The target is fluoroacetyl-CoA thioesterase from Bacteroidales: MELNIPESLIYEIKQTVASEHTAKAYGSGLAEVYATPAMIALMENAAYKSIEEFLPEGYSSVGMEINMQHLKATLPGKEVKAISKVTDVDGRKVTFEIKVFENEELAGSATHRRFVINSQRFMEKLNS

The starting nanobody, numbered sequentially along its chain: QVQLQESGGGLVQAGGSLRLSCAASGRTSSLNAMGWFRKAPGKEREFVAAIHRDFDDPYYADSVKGRFAFSRDNAKNTVYLQMNSLKPEDTAVYYCVAGPRRNYTLDAEETYDYWGQGTQVTVSS

Modelled complex:
């Protein structure tokens, strides 16, 4: 199938870091700072939402890989912004560059790849 | 408010080069992207190139990729378009553009709230 996802697509979302987003809450460490896995979830959320409106009805995307750096610690109560950019569309594979900022300071960056699926067929295959 | 001032247009022979500049003034801290569109006689405006402030790589229209190079000077709030290997079909008024809204495509006209007056580029055969 031919997807009409623009290769110039930019999408941003914001999140206020809450107690449930900390490493302590995630079980990924003892510090009460924004957890690396929570930042990864925000990054994937930005990427998937950016392309969702361009997908046919009944289609969505699943993550294939993410290569990420967590560059700055963020305290609860602070706001972060994730920005995704589509860098390549190859059939059903979509590649992103994603950055996360606290204010204007880079807090994380990633390359990420997603695969576009028909949700019903995908779940039927897994349940067979 | 943001004001955009283009410069660097002119007449050049095919195969030649020109460098366009666009200086932004006013409330420039609100800008997330800057770029260039062009309008040739009898054609619709078309996207040329743009860059988002948070990414290093410009996005180019296929028709200019490899011939045009976009750059920026953040200290001067200025972007440049180096146009090499110019062809007669590159003849157009080139508009500097700036914006935008959140959640956009860099090549859509609707992305950009601010447009310069344009600078004429004429490529003779």
């Amino acid at each position: 199938m031919e997807l009409n996802i623009p290769e110039s697509l930019i999408y941003e979302i914001k999140q206020t870091v809450a107690s449930e987003h900390t490493a302590k809450a995630y079980g990924s460490g003892l510090a009460e700072v924004y957890a690396t896995p929570a930042m990864i979830a925000l990054m994937e959320n930005a990427a998937y939402k950016s392309i969702e409106e361009f997908l046919p009805e009944g289609y969505s995307s699943v993550g294939m890989e993410i290569n990420m750096q967590h560059l700055k610690a963020t305290l609860p109560g602070k706001e972060v912004k994730a920005i995704s950019k589509v860098t390549d569309v190859d059939g059903r594979k979509v590649t992103f560059e994603i950055k996360v900022f606290e204010n204007e300071e880079l807090a994380g960056s990633a390359t990420h790849r997603r695969f576009v699926i028909n949700s019903q067929r995908f779940m039927e295959k897994l349940n067979s | 408010q943001v004001q955009l001032q283009e410069s660097g247009g002119g007449l050049v022979q095919a195969g030649g080069s020109l460098r366009l500049s666009c200086a932004a003034s006013g409330r420039t801290s609100s800008l997330n992207a800057m770029g260039w569109f062009r309008k040739a006689p009898g054609k619709e405006r078309e996207f040329v190139a743009a860059i988002h402030r948070d990414f290093d790589d410009p996005y180019y229209a296929d028709s200019v990729k490899g011939r045009f190079a976009f750059s920026r000077d953040n200290a001067k709030n200025t972007v440049y378009l180096q146009m090499n290997s110019l062809k007669p079909e590159d003849t157009a008024v080139y508009y500097c553009v700036a914006g935008p809204r959140r959640n956009y495509t860099l090549d859509a006209e609707e992305t950009y709230d601010y447009w310069g007056q344009g600078t004429q580029v004429t490529v003779s055969s």

Every structure and binding outcome here is a prediction, with no measurement behind it.

We begin with His52→Gln, Asn103→Leu and Thr105→Leu. The binder's His52, in CDR2, rests on target Ile10 and Ile83. In CDR3, Asn103 touches target Tyr11 and hydrogen-bonds to the Glu12 backbone, while Thr105 meets target Pro6 and Leu9. Versus the starting design, our incumbent, this variant is probably a far weaker binder. It has no reliable placement on the target, and we cannot tell which edit is responsible.

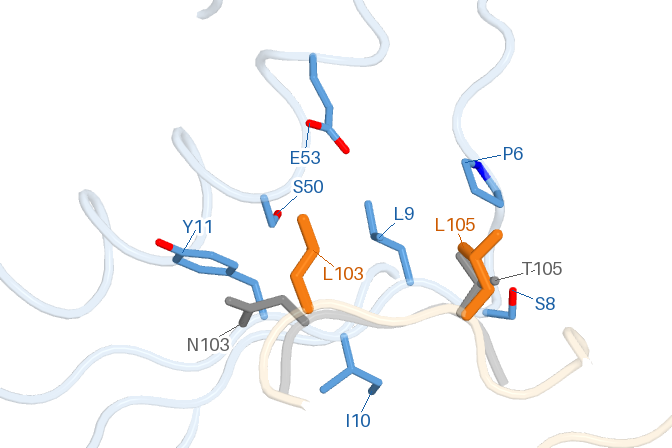
Asn103→Leu and Thr105→Leu, old side chains in gray and new in orange, with target residues including Pro6, Leu9 and Tyr11 in blue. Only one of the repeated predictions is pictured each time, with dashes for its possible hydrogen bonds; only those that persist from model to model count as bonds in the text.

Next, Thr105→Leu, beside target Pro6 and Leu9, is paired with Arg102→Gly. Arg102, in CDR3, forms a salt bridge with target Glu12 but sits near the positive Lys14. When these edits are introduced, the predicted complex is tighter, and both carry forward. Gly102 only grazes the target, while Leu105 keeps threonine's partners. Binder Leu106 gains contact with target Ile10 and loses a hydrogen bond to Ser8, though their backbone pairing survives. Leucine may suit the nonpolar patch better, but relief of repulsion from Lys14 could also contribute.

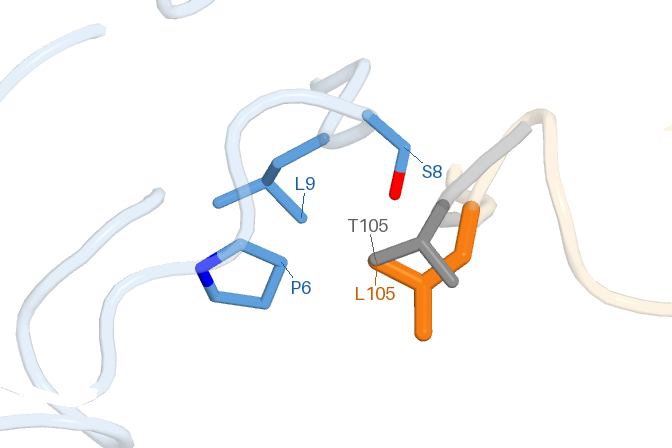
Thr105→Leu beside target Pro6, Ser8 and Leu9.

Now take Gly102→Asp and Leu105→Gln. The glycine brushes target Ile10 and Glu12, and the leucine covers Pro6 and Leu9. This variant is predicted to engage the target less strongly than the incumbent does. Asp102 presses a negative charge against Glu12, and the polar Gln105 loses Leu9. Either could explain the decline.

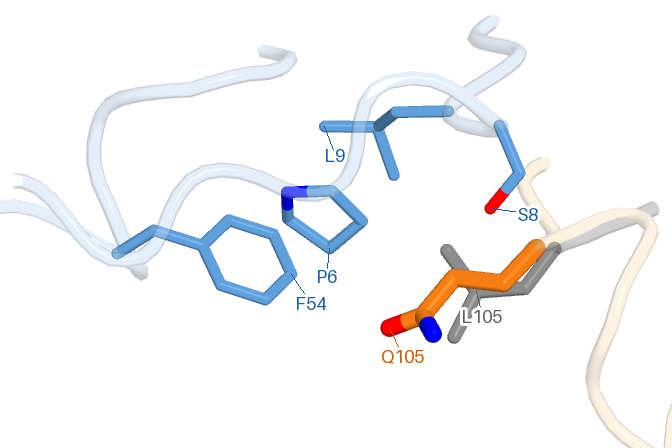
Leu105→Gln with target Pro6, Ser8, Leu9 and Phe54.

In CDR2, Phe55→Asn replaces a ring lying against target Ile10, Ile83, Lys85, Glu97 and Lys99. Against the incumbent, this edit likely loses on binding by a wide margin. No dependable bound arrangement emerges. The ring presumably buries the isoleucines and the carbon stems of the charged residues, which a small amide would do poorly.

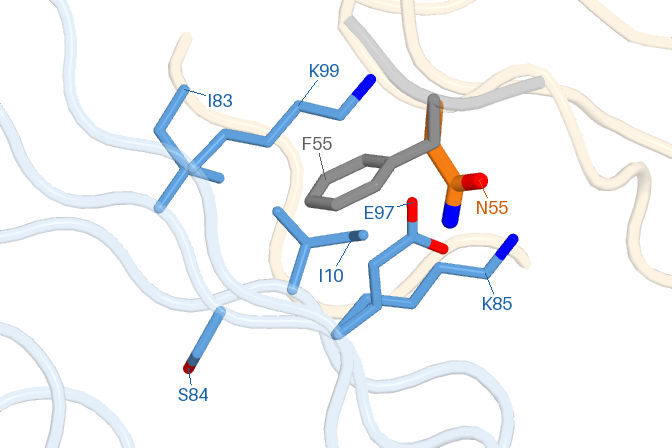
Phe55→Asn, overlaid on the earlier design's pose, with target Ile10, Ile83, Lys85, Glu97 and Lys99.

Staying in CDR2, we have Asp54→His and Tyr59→Pro. Asp54 touches target Ile83 and Phe101 and hydrogen-bonds through its backbone to Lys99, while Tyr59 lies on target Glu7 and Ser8. Applied to this binder, the pair yields looser predicted binding. His54 preserves the aspartate's contacts, but Pro59 loses Glu7, and binder His52 slips off Ile83. That suggests proline is the costlier edit, though neither is tested alone.

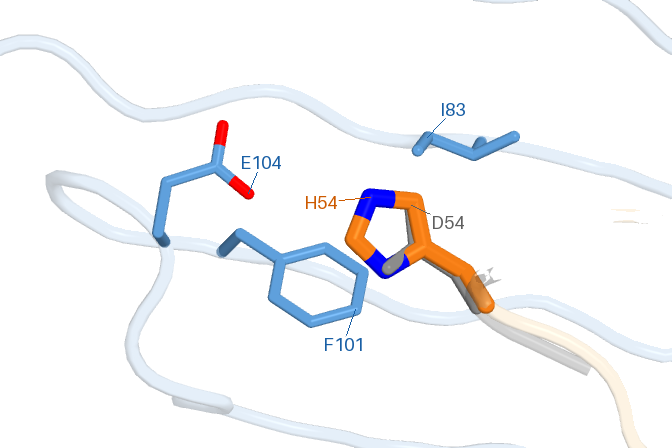
Asp54→His near target Ile83, Phe101 and Glu104.

Consider Asn103→Phe, Leu105→Tyr and Leu106→Asp in CDR3. Asn103 holds target Tyr11 and the Glu12 backbone, Leu105 covers target Pro6 and Leu9, and Leu106 touches target Ile10 while pairing backbones with Ser8. Versus the incumbent, this variant is probably much the weaker binder. Its position on the target is uncertain, so crowding by the new rings is only a guess.

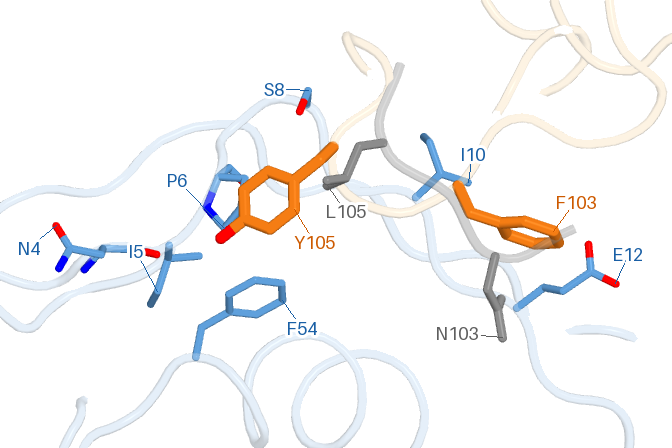
Leu105→Tyr and Asn103→Phe, overlaid on the earlier design's pose, with target Pro6, Ile10, Glu12 and Phe54.

The next variant combines Asp57→Ser, Gly102→Asn and Leu106→Glu. Asp57, in CDR2, bonds through its backbone to target Lys85 and sits near the negative Glu97. Gly102 skims target Ile10 and Glu12, and Leu106 meets target Ser8 and Ile10. With these edits, the modelled complex is tighter, and this becomes the incumbent. Ser57 keeps the backbone bond without the charge, and Asn102 hydrogen-bonds to Glu12. Glu106 retains leucine's contacts and adds a salt bridge to Lys85. Better charge matching plausibly outweighs the packing lost between binder Asp54 and target Ile83, and between binder Phe55 and target Ile10, but the credit belongs to the group.

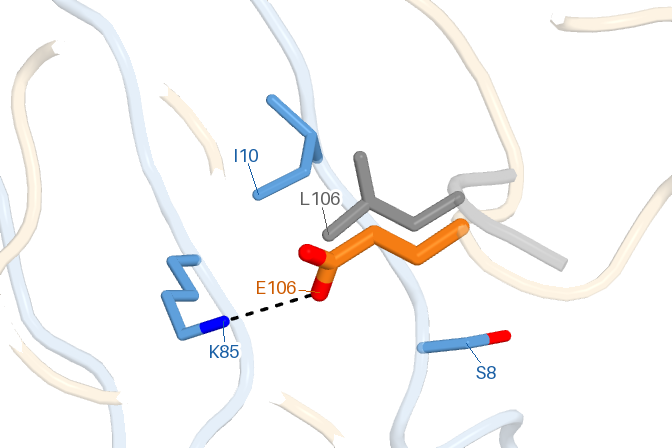
Leu106→Glu with target Ser8, Ile10 and Lys85.

What about Asn102→Gly with Leu105→Val? The asparagine bonds to target Glu12, and the leucine spans Pro6 and Leu9. We expect this variant to engage the target less strongly than the incumbent. Gly102 gives up the hydrogen bond, Val105 misses Leu9, and binder Glu106 loses its salt bridge. The replacements seem too short for their positions.

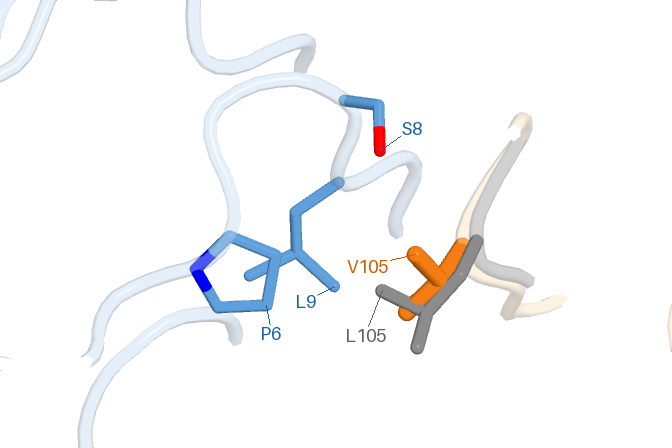
Leu105→Val beside target Pro6, Ser8 and Leu9.

Tyr59→His changes only the ring resting on target Glu7 and Ser8. Against the incumbent, it likely loses on binding. Yet His59 keeps both partners and adds a hydrogen bond to the Glu7 backbone, so the contacts don't explain the loss.

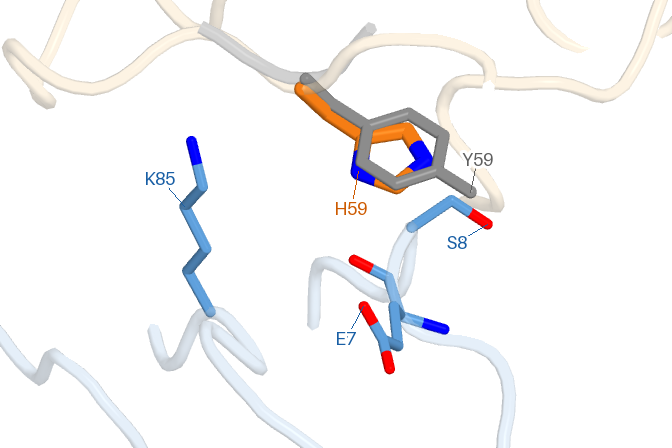
Tyr59→His with target Glu7, Ser8 and Lys85.

Pro100→Glu alters a CDR3 residue that makes no lasting contact with the target. Applied to this binder, it yields a far tighter predicted complex, and we carry it forward. Glu100 has no consistent target partner either. Loop flexibility or longer-range electrostatics might be involved, but the contacts offer no explanation.

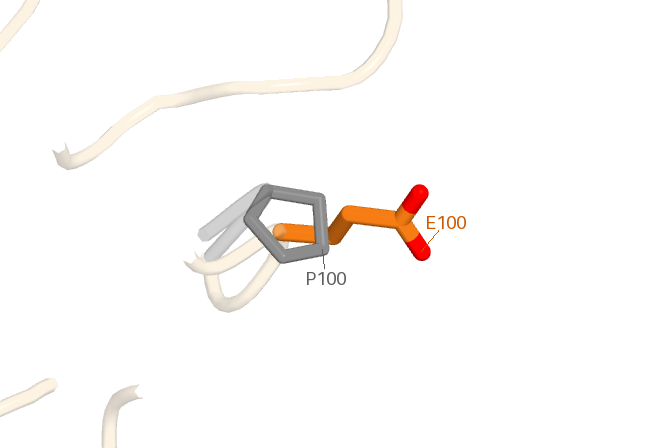
Pro100→Glu, with no target residue close enough to be drawn.

Now come Asn103→Arg, Leu105→Tyr and Asp107→Ser. On the target, the asparagine holds Tyr11 and the Glu12 backbone, the leucine covers Pro6 and Leu9, and the aspartate, also in CDR3, hydrogen-bonds to Ser8. Versus the new incumbent, this variant is probably far weaker. It finds no convincing binding position, perhaps because several anchors along the loop change at once.

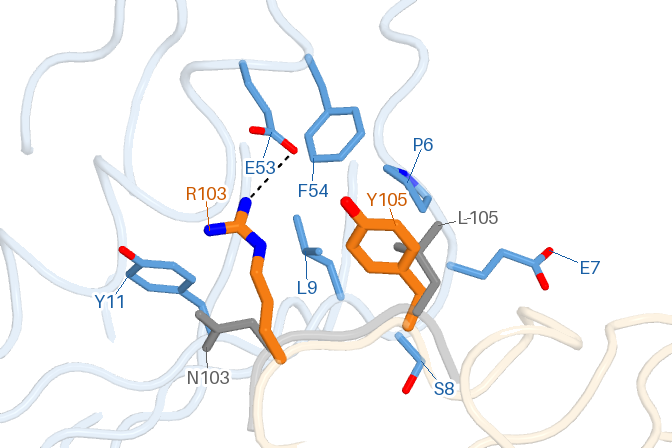
Asn103→Arg and Leu105→Tyr with target Pro6, Leu9, Tyr11, Glu53 and Phe54.

Asn102→Gly and Asn103→Gly act on neighbours. The first now simply rests against target Glu12, while the second bonds to that residue's backbone and touches Tyr11. When both edits are introduced, the computed complex is weaker. The glycines merely brush target Ile10, Tyr11 and Glu12. Lost side-chain contacts and a floppier loop are both plausible costs.

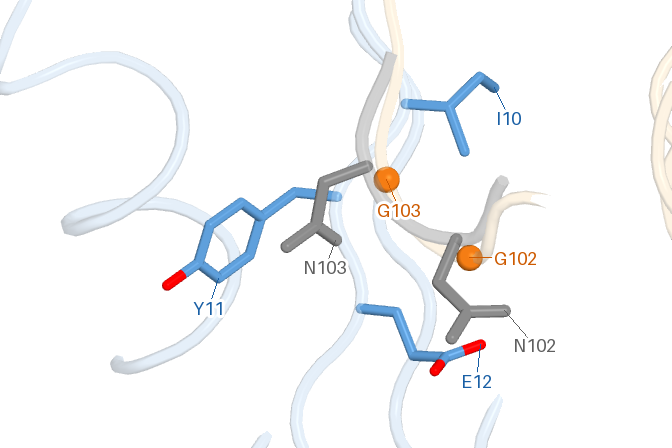
Asn102→Gly and Asn103→Gly beside target Ile10, Tyr11 and Glu12.

Next we pair His52→Asn with Glu106→Phe. The histidine sits on target Ile10 and Ile83, and the glutamate contacts Ser8 and Ile10 and bridges to Lys85. This variant is predicted to engage the target far less strongly than the incumbent. Its bound geometry is unresolved, though phenylalanine cannot form the salt bridge and asparagine probably covers the isoleucines less well.

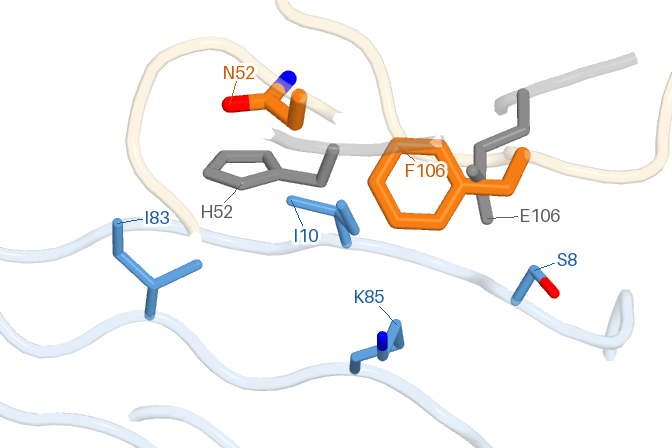
Glu106→Phe and His52→Asn with target Ser8, Ile10, Ile83 and Lys85.

With Tyr59→Asn we return to the ring on target Glu7 and Ser8. Against the incumbent, this edit likely loses heavily on binding. Asn59 scarcely reaches Glu7, Ser8 or Lys85. Together with the histidine result, this suggests that tyrosine's broad surface matters more here than hydrogen-bonding ability.

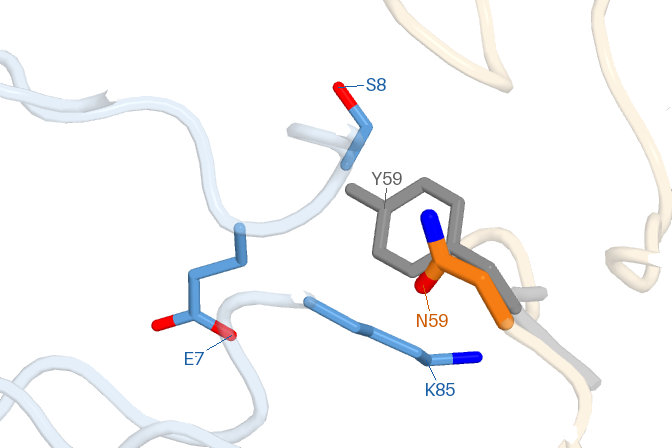
Tyr59→Asn near target Glu7, Ser8 and Lys85.

Take Phe55→Tyr, Ser57→Ile and Tyr104→Val together. Phe55 lies on target Ile83, Lys85, Glu97 and Lys99, and Ser57 now only skims Lys85 and Glu97. Tyr104, in CDR3, rests on target Ile10 and pairs with its backbone. These edits yield what is predicted to be a much looser binder. There is no trustworthy complex to inspect, but a buried hydroxyl at 55 or a missing ring at 104 could be costly.

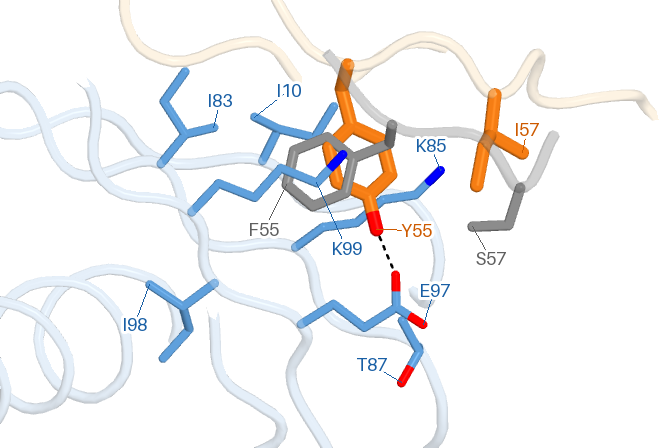
Phe55→Tyr and Ser57→Ile with target Ile83, Lys85, Glu97 and Lys99.

Asn103→Thr and Glu106→Gln replace, respectively, the partner of target Tyr11 and Glu12 and the partner of target Ser8, Ile10 and Lys85. Versus the incumbent, this variant is probably a far weaker binder. Both new residues make only glancing contact, and the salt bridge and the hydrogen bonds at these positions disappear. Binder Phe55 regains target Ile10, and binder Asn102 regains its bond to Glu12, apparently too little to offset a loosened CDR3.

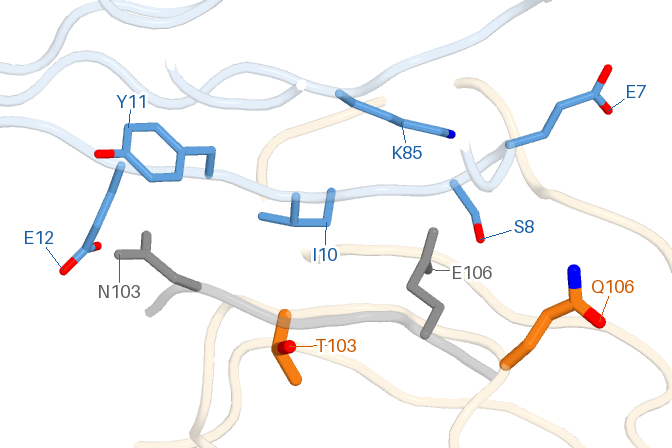
Glu106→Gln and Asn103→Thr with target Ser8, Ile10, Tyr11, Glu12 and Lys85.

Now consider Phe55→Tyr, Tyr59→Arg and Tyr104→Phe. Phe55 occupies the target patch of Ile83, Lys85, Glu97 and Lys99, Tyr59 covers target Glu7 and Ser8, and Tyr104 lies along target Ile10. When these edits are introduced, the predicted complex is far weaker. The binder has no well-defined placement. Both variants with Tyr55 fare badly, which casts suspicion on its hydroxyl without isolating it.

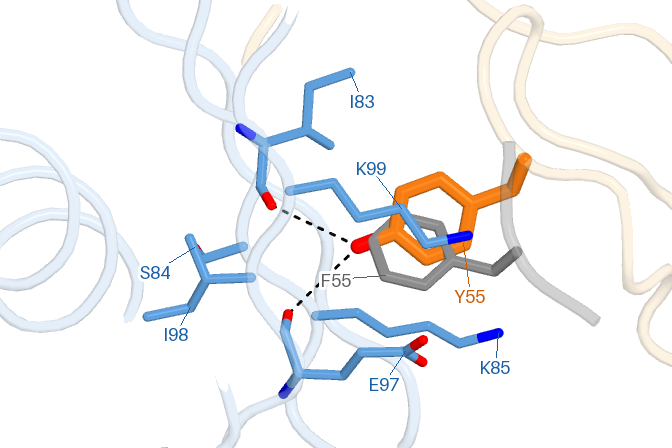
Phe55→Tyr among target Ile83, Lys85, Glu97 and Lys99.

The best design overall therefore carries Asp57→Ser, Pro100→Glu, Arg102→Asn, Thr105→Leu and Leu106→Glu. Its interface is confidently modelled, and it is predicted to bind far better than the starting nanobody.

Its sequence is: QVQLQESGGGLVQAGGSLRLSCAASGRTSSLNAMGWFRKAPGKEREFVAAIHRDFDSPYYADSVKGRFAFSRDNAKNTVYLQMNSLKPEDTAVYYCVAGERNNYLEDAEETYDYWGQGTQVTVSS

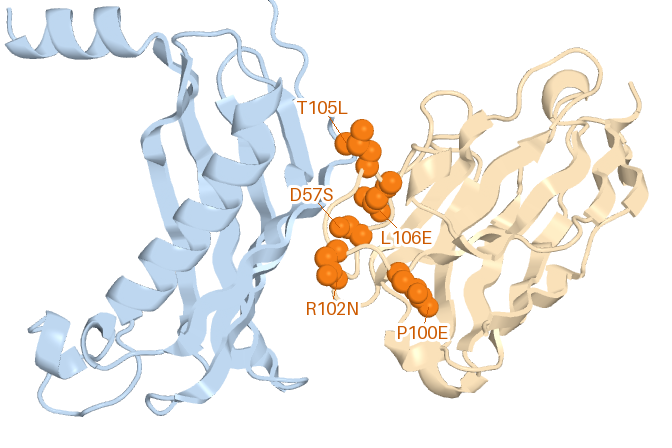
The whole final complex, target in pale blue and binder in pale orange, with side chains that differ from the start as orange spheres.

So what does this target want? The predictions favor a CDR3 running along target residues 6 to 12, with the backbones of binder 104 and 106 paired to Ile10 and Ser8. On that loop, they favor a neutral asparagine at 102 beside target Glu12, another at 103 to bond to its backbone, leucine at 105 to span Pro6 and Leu9, and glutamate at 106 to meet Lys85. These preferences come from combined edits, as does serine at 57 near target Glu97.

Single edits give firmer support to phenylalanine at 55 on the target's Ile83 patch, tyrosine at 59 over target Glu7 and Ser8, and glutamate at 100, whose benefit remains unexplained. Binder His52, Asp54, Tyr104 and Asp107 also carry contacts, though none is tested alone. The predictions disfavor small polar replacements for the rings at 55 and 59 and, more tentatively, a negative charge beside target Glu12, a shorter, polar or bulkier substitute for Leu105, and giving up Asn103 or Glu106.